# Designing a minibinder for a Citrobacter glycosyltransferase family 2 protein

Target sequence: MDTPFLLSVIIPCYNCQDYIYECLQSVSSQIDDSVEIIVINDGSTDNSLKEIELFISENKNKSIKLITQTNQGVSAARNTGIDVCSGKYLAFLDGDDLWDSTFWEKINPTLVMLPTY

Starting binder: QKFIFLEFKKPLPIPIFAYKVRGRWQLNEIVEKKELSEEEKEKINKVLDILEEASKKPEVDLEKVREEIEKVLQ

Computed backbone of the complex, before any changes:
């Protein structure tokens, strides 16, 4: 499919080894092929990278992009995600947070109805 | 559970979605992708900072959050 994604979910991650797998699962379990996931590993020093790589290996049917960078802080990590994403819309989710189980169900119709500029 | 949508007119149409997960408010900013200037990226990050601070409170005053965001977007 050459159609651009409807949504890019940008997930900055710094030392979130205990949370990042659940975070990614809360997104991947809800989305369809119109959504890409962009994970920015901001120079983590714990097992965050291993957890992200494990998730990706178990979810090869999802569009997940992983970028590792030297630690520059959450704003820089978010900006990296903005620069590499291809979705019409952007959402941001910290690597230690979760989507509500109905999040995509609720926002998908809203995004379709948003006015264009 | 509340799912709330906030609209802002300019310079960015930024929908804000609020809901609770595990007893805590989550406030989410959704932004239209376009060629974003460095100034626009800074505003996006400032809005995200406002949302993070609001989510630390046991209850979220959405009108106050809207006012804070409007100051950033102005």
């Amino acid at each position: 499919m050459d159609t651009p994604f409807l949504l890019s979910v940008i997930i900055p991650c710094y030392n979130c080894q205990d949370y990042i797998y659940e975070c990614l699962q809360s997104v991947s379990s809800q989305i369809d092929d119109s959504v890409e996931i962009i994970v920015i590993n901001d120079g983590s020093t714990d097992n965050s990278l291993k957890e992200i790589e494990l998730f990706i290996s178990e979810n090869k049917n999802k569009s997940i992009k992983l970028i590792t960078q030297t630690n520059q802080g959450v704003s820089a990590a978010r900006n990296t995600g903005i620069d590499v994403c291809s979705g019409k819309y952007l959402a941001f989710l910290d690597g230690d947070d979760l989507w509500d189980s109905t999040f995509w169900e609720k926002i998908n119709p809203t995004l379709v109805m948003l006015p264009t500029y | 559970q509340k799912f709330i949508f906030l609209e802002f007119k300019k310079p960015l149409p930024i929908p804000i979605f609020a809901y609770k997960v595990r007893g805590r408010w989550q406030l989410n900013e959704i932004v239209e992708k376009k060629e974003l200037s460095e100034e626009e990226k800074e505003k996006i990050n400032k809005v995200l900072d406002i949302l993070e601070e609001a989510s630390k409170k046991p209850e979220v005053d959405l009108e106050k959050v809207r006012e804070e965001i409007e100051k950033v977007l102005q």

All structures and outcomes here come from computation, not from experiment.

## Mutant 1

Problem: The binder's P13, in strand 2, rests against target Y117, while loop residue P58 has no stable target contact. With P to I at position 13 and P to K at position 58, would it be predicted to outbind the starting design?

Solution: Most likely, yes, and this becomes the working design. I13 still meets Y117, and K58 has no lasting partner. The contacts leave the gain unexplained, and neither substitution can be credited alone.

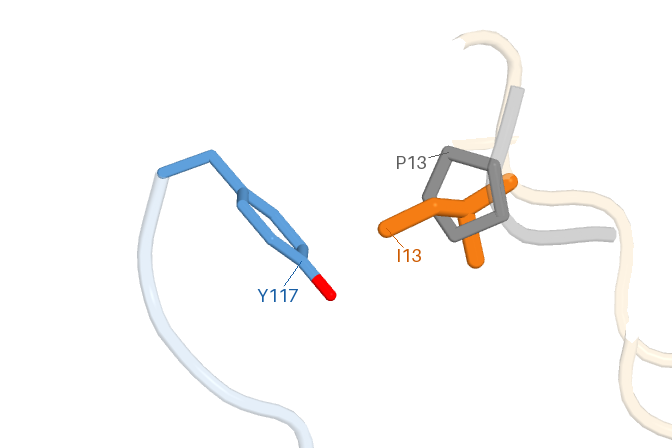
P to I at position 13 beside target Y117, with the old side chain gray, the new one orange and target residues blue. Throughout, dashed lines are the polar contacts of just the one model drawn; a bond that most other predictions lack is treated as absent in the text.

## Mutant 2

Problem: In strand 3, binder I30 contacts target Y89 and A91, while V31 touches target L90 and shares a backbone hydrogen bond with it. Is affinity predicted to rise or fall with I to V at position 30 and V to M at position 31?

Solution: It is predicted to fall, so both are dropped. M31 keeps its L90 contacts and adds F92, but V30 only grazes its neighbours. The shorter valine may underfill this hydrophobic patch, though methionine could share the blame.

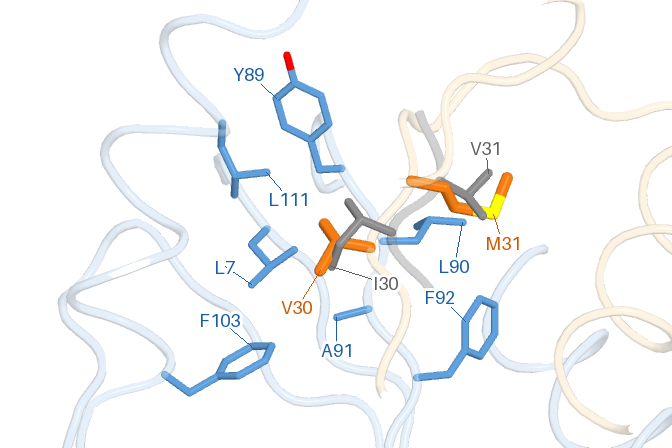
I to V at position 30 and V to M at position 31, near target Y89, L90, A91 and F92.

## Mutant 3

Problem: Binder E29, in strand 3, only brushes target L90, A91 and F92. Is E to M at position 29 a predicted gain, a loss or neutral for binding?

Solution: A predicted gain, and it joins the working design. M29 settles against F92. An uncharged side chain probably suits this nonpolar surface better than a carboxylate.

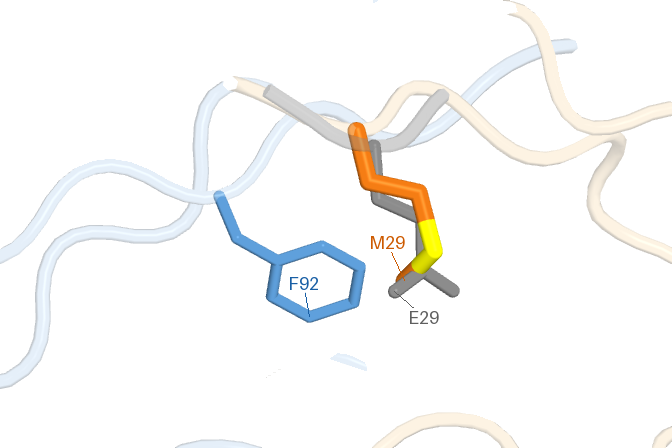
E to M at position 29, beside target F92.

## Mutant 4

Problem: Binder Y19, in strand 2, touches target W99, D100 and F103 and hydrogen-bonds to the L98 backbone. Binder L48, in helix 1, contacts target R78 and F92. Do Y to R at position 19 and L to M at position 48 improve predicted binding?

Solution: No, the pair is roughly neutral and is not kept. R19 trades the ring's contacts for a salt bridge with D100, perhaps an even exchange. M48 retains leucine's partners.

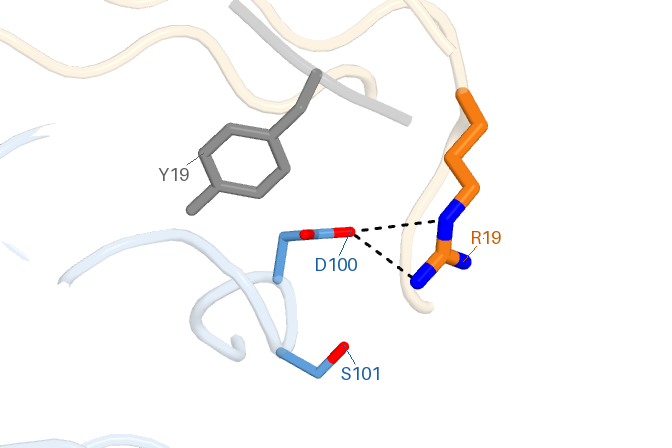
Y to R at position 19 near target D100 and S101, with the old binder superposed on the new pose.

## Mutant 5

Problem: Binder L36, in a loop, makes only glancing contact with target I82 and L90. How would predicted binding shift with L to F at position 36?

Solution: It would probably strengthen, and the substitution is carried forward. F36 lies against I82, although binder K41 loses its contact there. Better coverage of this hydrophobic helix residue may explain the gain.

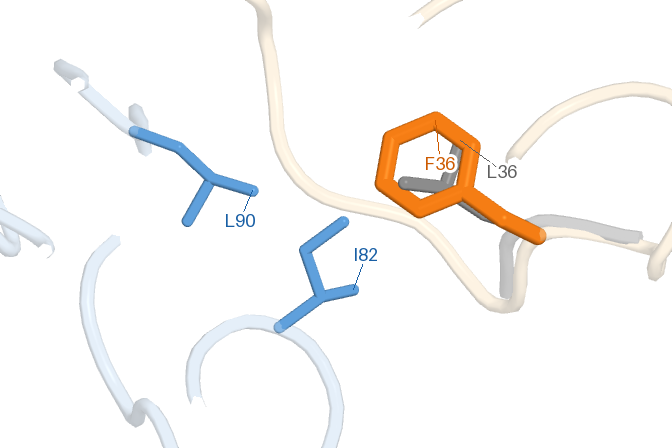
L to F at position 36, near target I82 and L90.

## Mutant 6

Problem: Binder P15, in strand 2, hardly reaches target L114. Does P to I at position 15 make a weaker or stronger predicted partner?

Solution: Stronger, it appears, and the working design takes it on. I15 contacts L114, and binder F17 gains target T110 while losing F103. The new contact may help, but so may replacing proline, which lacks a backbone NH and fits poorly in strands.

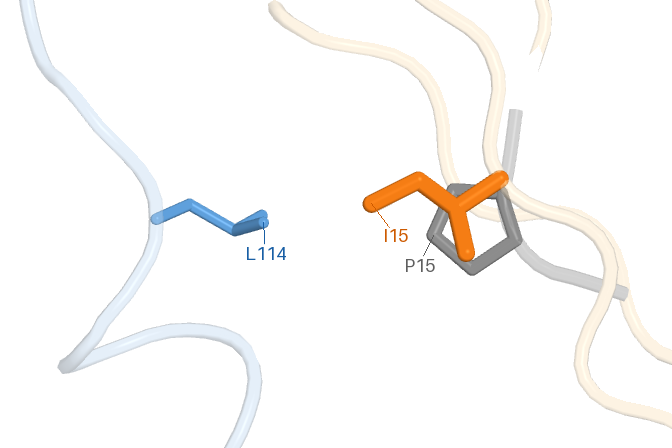
P to I at position 15, beside target L114.

## Mutant 7

Problem: Binder V31, in strand 3, meets target L90 through both side chain and backbone. With V to W at position 31, would the mutant be expected to outbind the working design?

Solution: Probably not; it is predicted to fall short, so valine stays. W31 keeps the backbone hydrogen bond but leans on F92 instead of L90, and binder I15, F17 and I44 lose contacts. The bulky ring may shift how the binder sits.

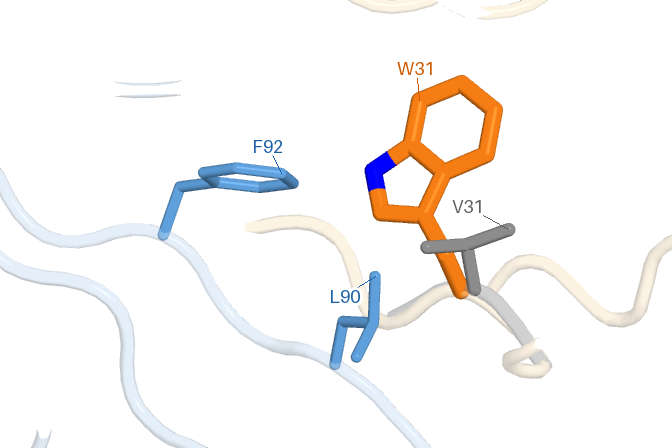
V to W at position 31, near target L90 and F92.

## Mutant 8

Problem: Binder I15, in strand 2, rests on target L114. Does I to T at position 15 gain or lose predicted affinity?

Solution: Neither; predicted affinity is about unchanged, and isoleucine stays. T15 has no stable target contact. This suggests that mutant 6 owes more to replacing proline with a strand-friendly residue than to touching L114.

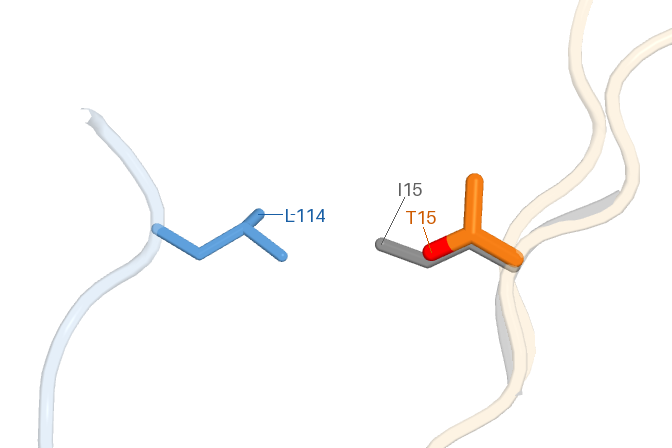
I to T at position 15, near target L114.

## Mutant 9

Problem: Binder I44, in helix 1, sits against target I82 and F92. For predicted binding, is I to K at position 44 a gain, a loss or neutral?

Solution: A predicted loss, and it is discarded. K44 merely skims I82 and leaves F92, while several strand contacts rearrange. A charged side chain is probably a poor match for this hydrophobic pair.

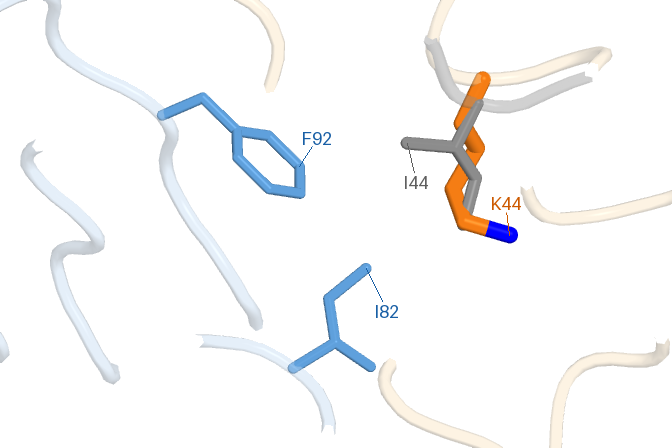
I to K at position 44, near target I82 and F92.

## Mutant 10

Problem: Binder K33, in a loop, touches target C85, S86, G87 and L90 and shares a backbone hydrogen bond with K88. Does K to E at position 33 improve predicted binding?

Solution: No, it is roughly neutral, so lysine remains. E33 keeps the backbone bond and lies along K88 and L90. Since reversing the charge matters so little, the backbone may be the more important part here.

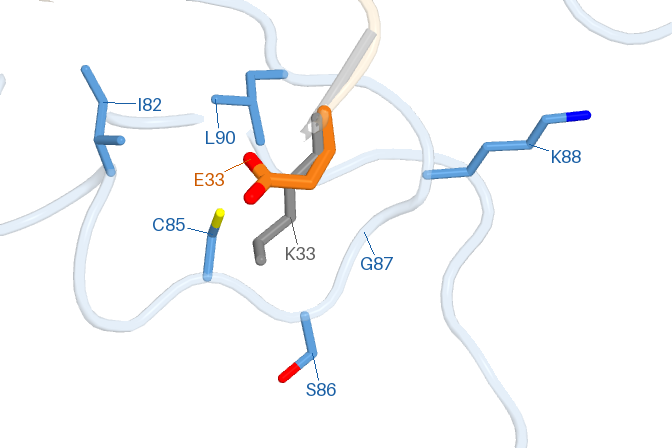
K to E at position 33, beside the target's C85–K88 loop and L90.

## Mutant 11

Problem: In the working design, binder M29 in strand 3 now only brushes target L90, A91 and F92. How would predicted binding respond to M to L at position 29?

Solution: It would probably not shift, and methionine is retained. L29 contacts F92, while binder V31 loses its side-chain contact with L90. Either nonpolar residue seems adequate, suggesting that shedding glutamate is what matters in mutant 3.

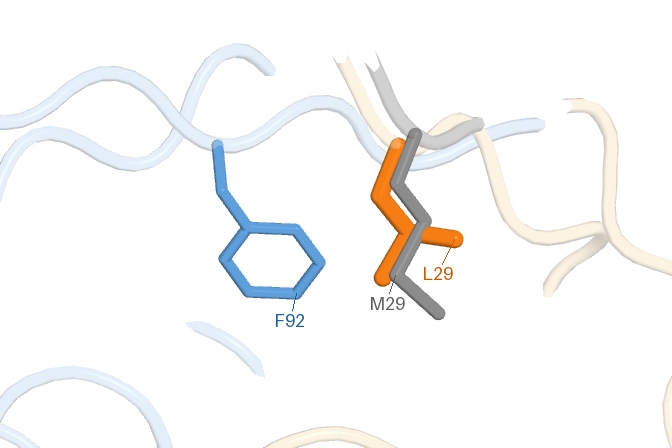
M to L at position 29, beside target F92.

## Mutant 12

Problem: Binder I30, in strand 3, lies against target Y89 and A91. Is the mutant with I to P at position 30 a weaker or stronger predicted partner?

Solution: Much weaker, it appears, and it is rejected. P30 only grazes L90 and L111, and binder V31 and I44 lose their packing with L90 and I82, respectively. Proline likely both underfills the patch and distorts the strand where it pairs with the target.

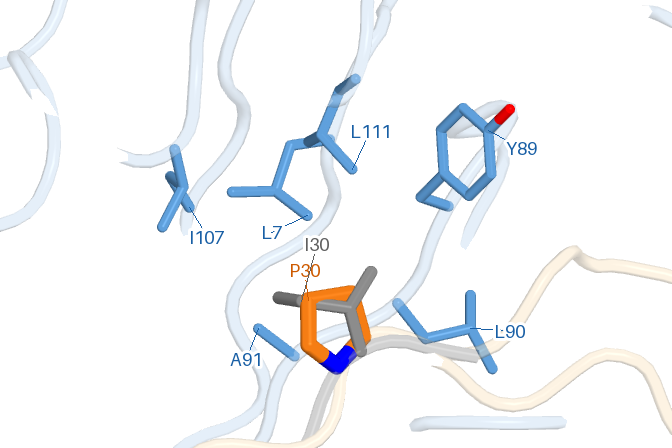
I to P at position 30, near target Y89, L90, A91 and L111.

## Mutant 13

Problem: Binder I13, in strand 2, touches target Y117, and V31, in strand 3, pairs with target L90. With I to K at position 13 and V to I at position 31, would the mutant be predicted to outbind the working design?

Solution: Probably not; they would be about even, and neither is adopted. K13 still meets Y117, plausibly through its hydrocarbon stem. I31 preserves both kinds of L90 contact, probably because it resembles valine in shape.

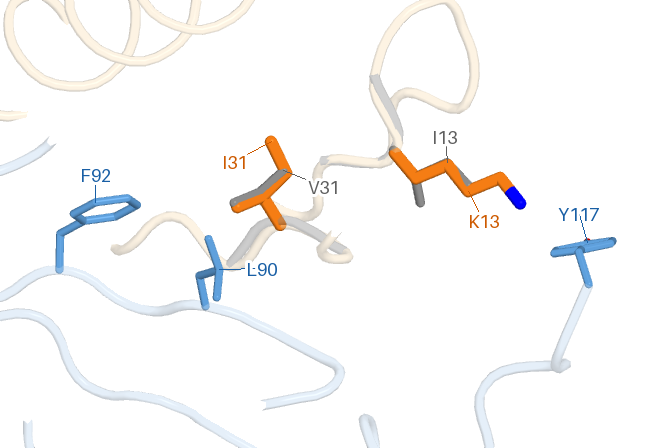
I to K at position 13 and V to I at position 31, with target Y117, L90 and F92.

## Mutant 14

Problem: Binder K41, in helix 1, touches target N79 and forms a salt bridge with D83. Is affinity predicted to rise or fall with K to I at position 41?

Solution: Neither; the prediction stays about level, and lysine stays. I41 loses the salt bridge and scarcely reaches N79. The bridge may be worth little, though new contacts from binder Q1 and F3 to target D100 could compensate.

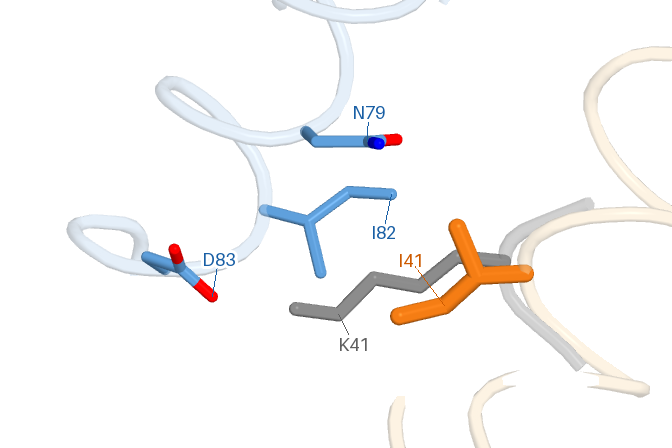
K to I at position 41, near target N79, I82 and D83.

## Mutant 15

Problem: The same helix residue, binder K41, still faces target N79 and D83. Is K to Y at position 41 a predicted gain, a loss or neutral?

Solution: It is predicted to be neutral and is not kept. Y41 lies against N79 and I82 and hydrogen-bonds to D83. With lysine, isoleucine and tyrosine all comparable, this position seems undemanding.

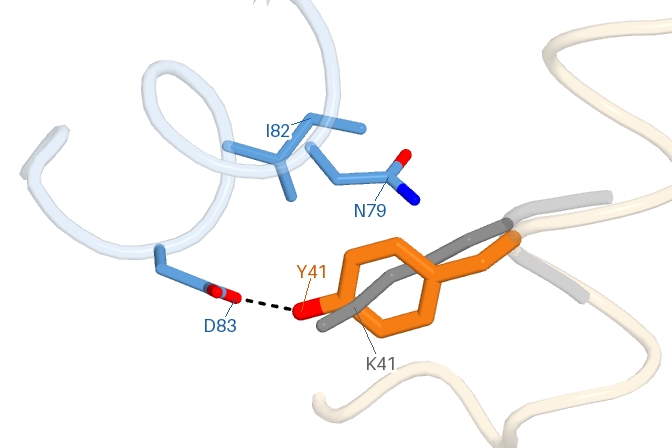
K to Y at position 41, near target N79, I82 and D83.

## Mutant 16

Problem: In strand 2, binder I13 touches target Y117, and Y19 now rests on target F103 and K106. Do I to T at position 13 and Y to F at position 19 improve predicted binding?

Solution: No, they are roughly neutral together, and the working design stands. T13 has no stable contact, while F19 keeps tyrosine's partners. Neither the Y117 contact nor the hydroxyl at position 19 appears essential.

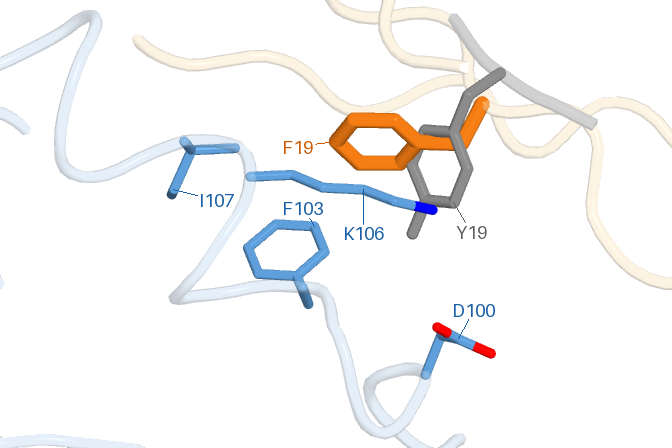
Y to F at position 19, near target D100, F103, K106 and I107.

## Mutant 17

Problem: Binder loop residue K33 runs along target C85 to K88 and L90, while nearby F36 covers target I82 and L90. How would predicted binding shift with K to R at position 33 and F to T at position 36?

Solution: It would probably hold steady, so neither is kept. R33 retains the K88 backbone bond and adds hydrogen bonds to the S86 and G87 backbone. T36 keeps I82 but loses L90. Touching I82 may suffice, or arginine may offset a loss.

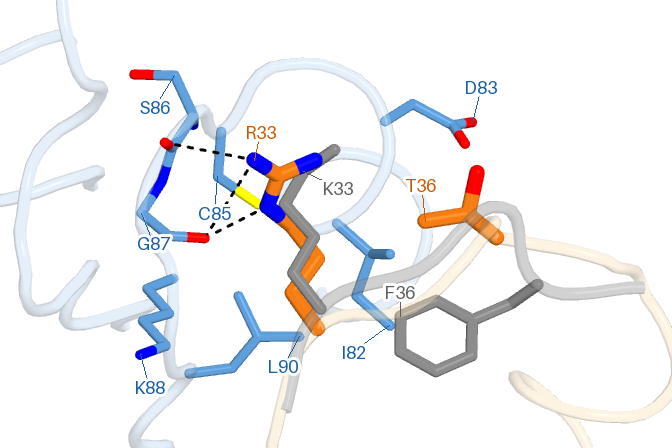
K to R at position 33 and F to T at position 36, near target I82, S86, G87 and L90.

## The final design

The best design overall is mutant 6, predicted to bind far better than the start, with a confidently modelled interface. It carries P to I at positions 13 and 15, E to M at position 29, L to F at position 36 and P to K at position 58.

Final binder: QKFIFLEFKKPLIIIIFAYKVRGRWQLNMIVEKKEFSEEEKEKINKVLDILEEASKKKEVDLEKVREEIEKVLQ

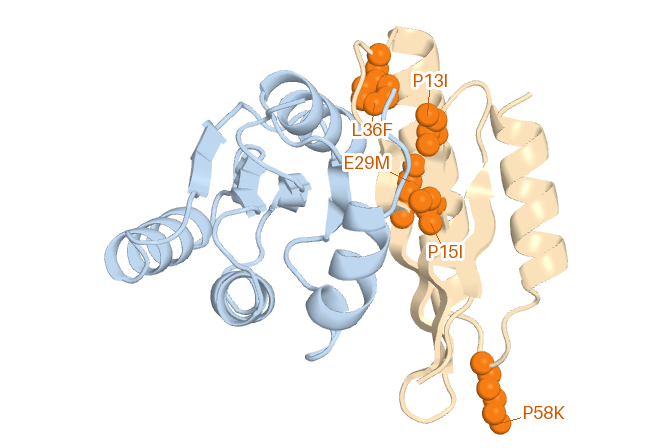
The final complex, with the target pale blue, the binder pale orange and side chains that differ from the start as orange spheres.

## What this target wants from a binder

The predictions favor a binder strand paired with the target's Y89–F92 strand, with backbone hydrogen bonds from binder position 31 to target L90 and from position 33 to target K88. They prefer isoleucine at binder position 30, a compact branched residue at 31, and methionine or leucine at 29. Around target I82 and F92, they favor a hydrophobic residue at binder position 44, and phenylalanine over leucine at 36.

Binder positions 13, 19, 33 and 41 appear tolerant, and 15 accepts isoleucine or threonine. Binder F17 against target I107 and T110, and N45 and D49 against target R78, also line the modelled interface but are untested.

The predictions argue against proline at binder position 15 and especially 30, tryptophan at 31, glutamate at 29, lysine at 44, and valine at 30 combined with methionine at 31.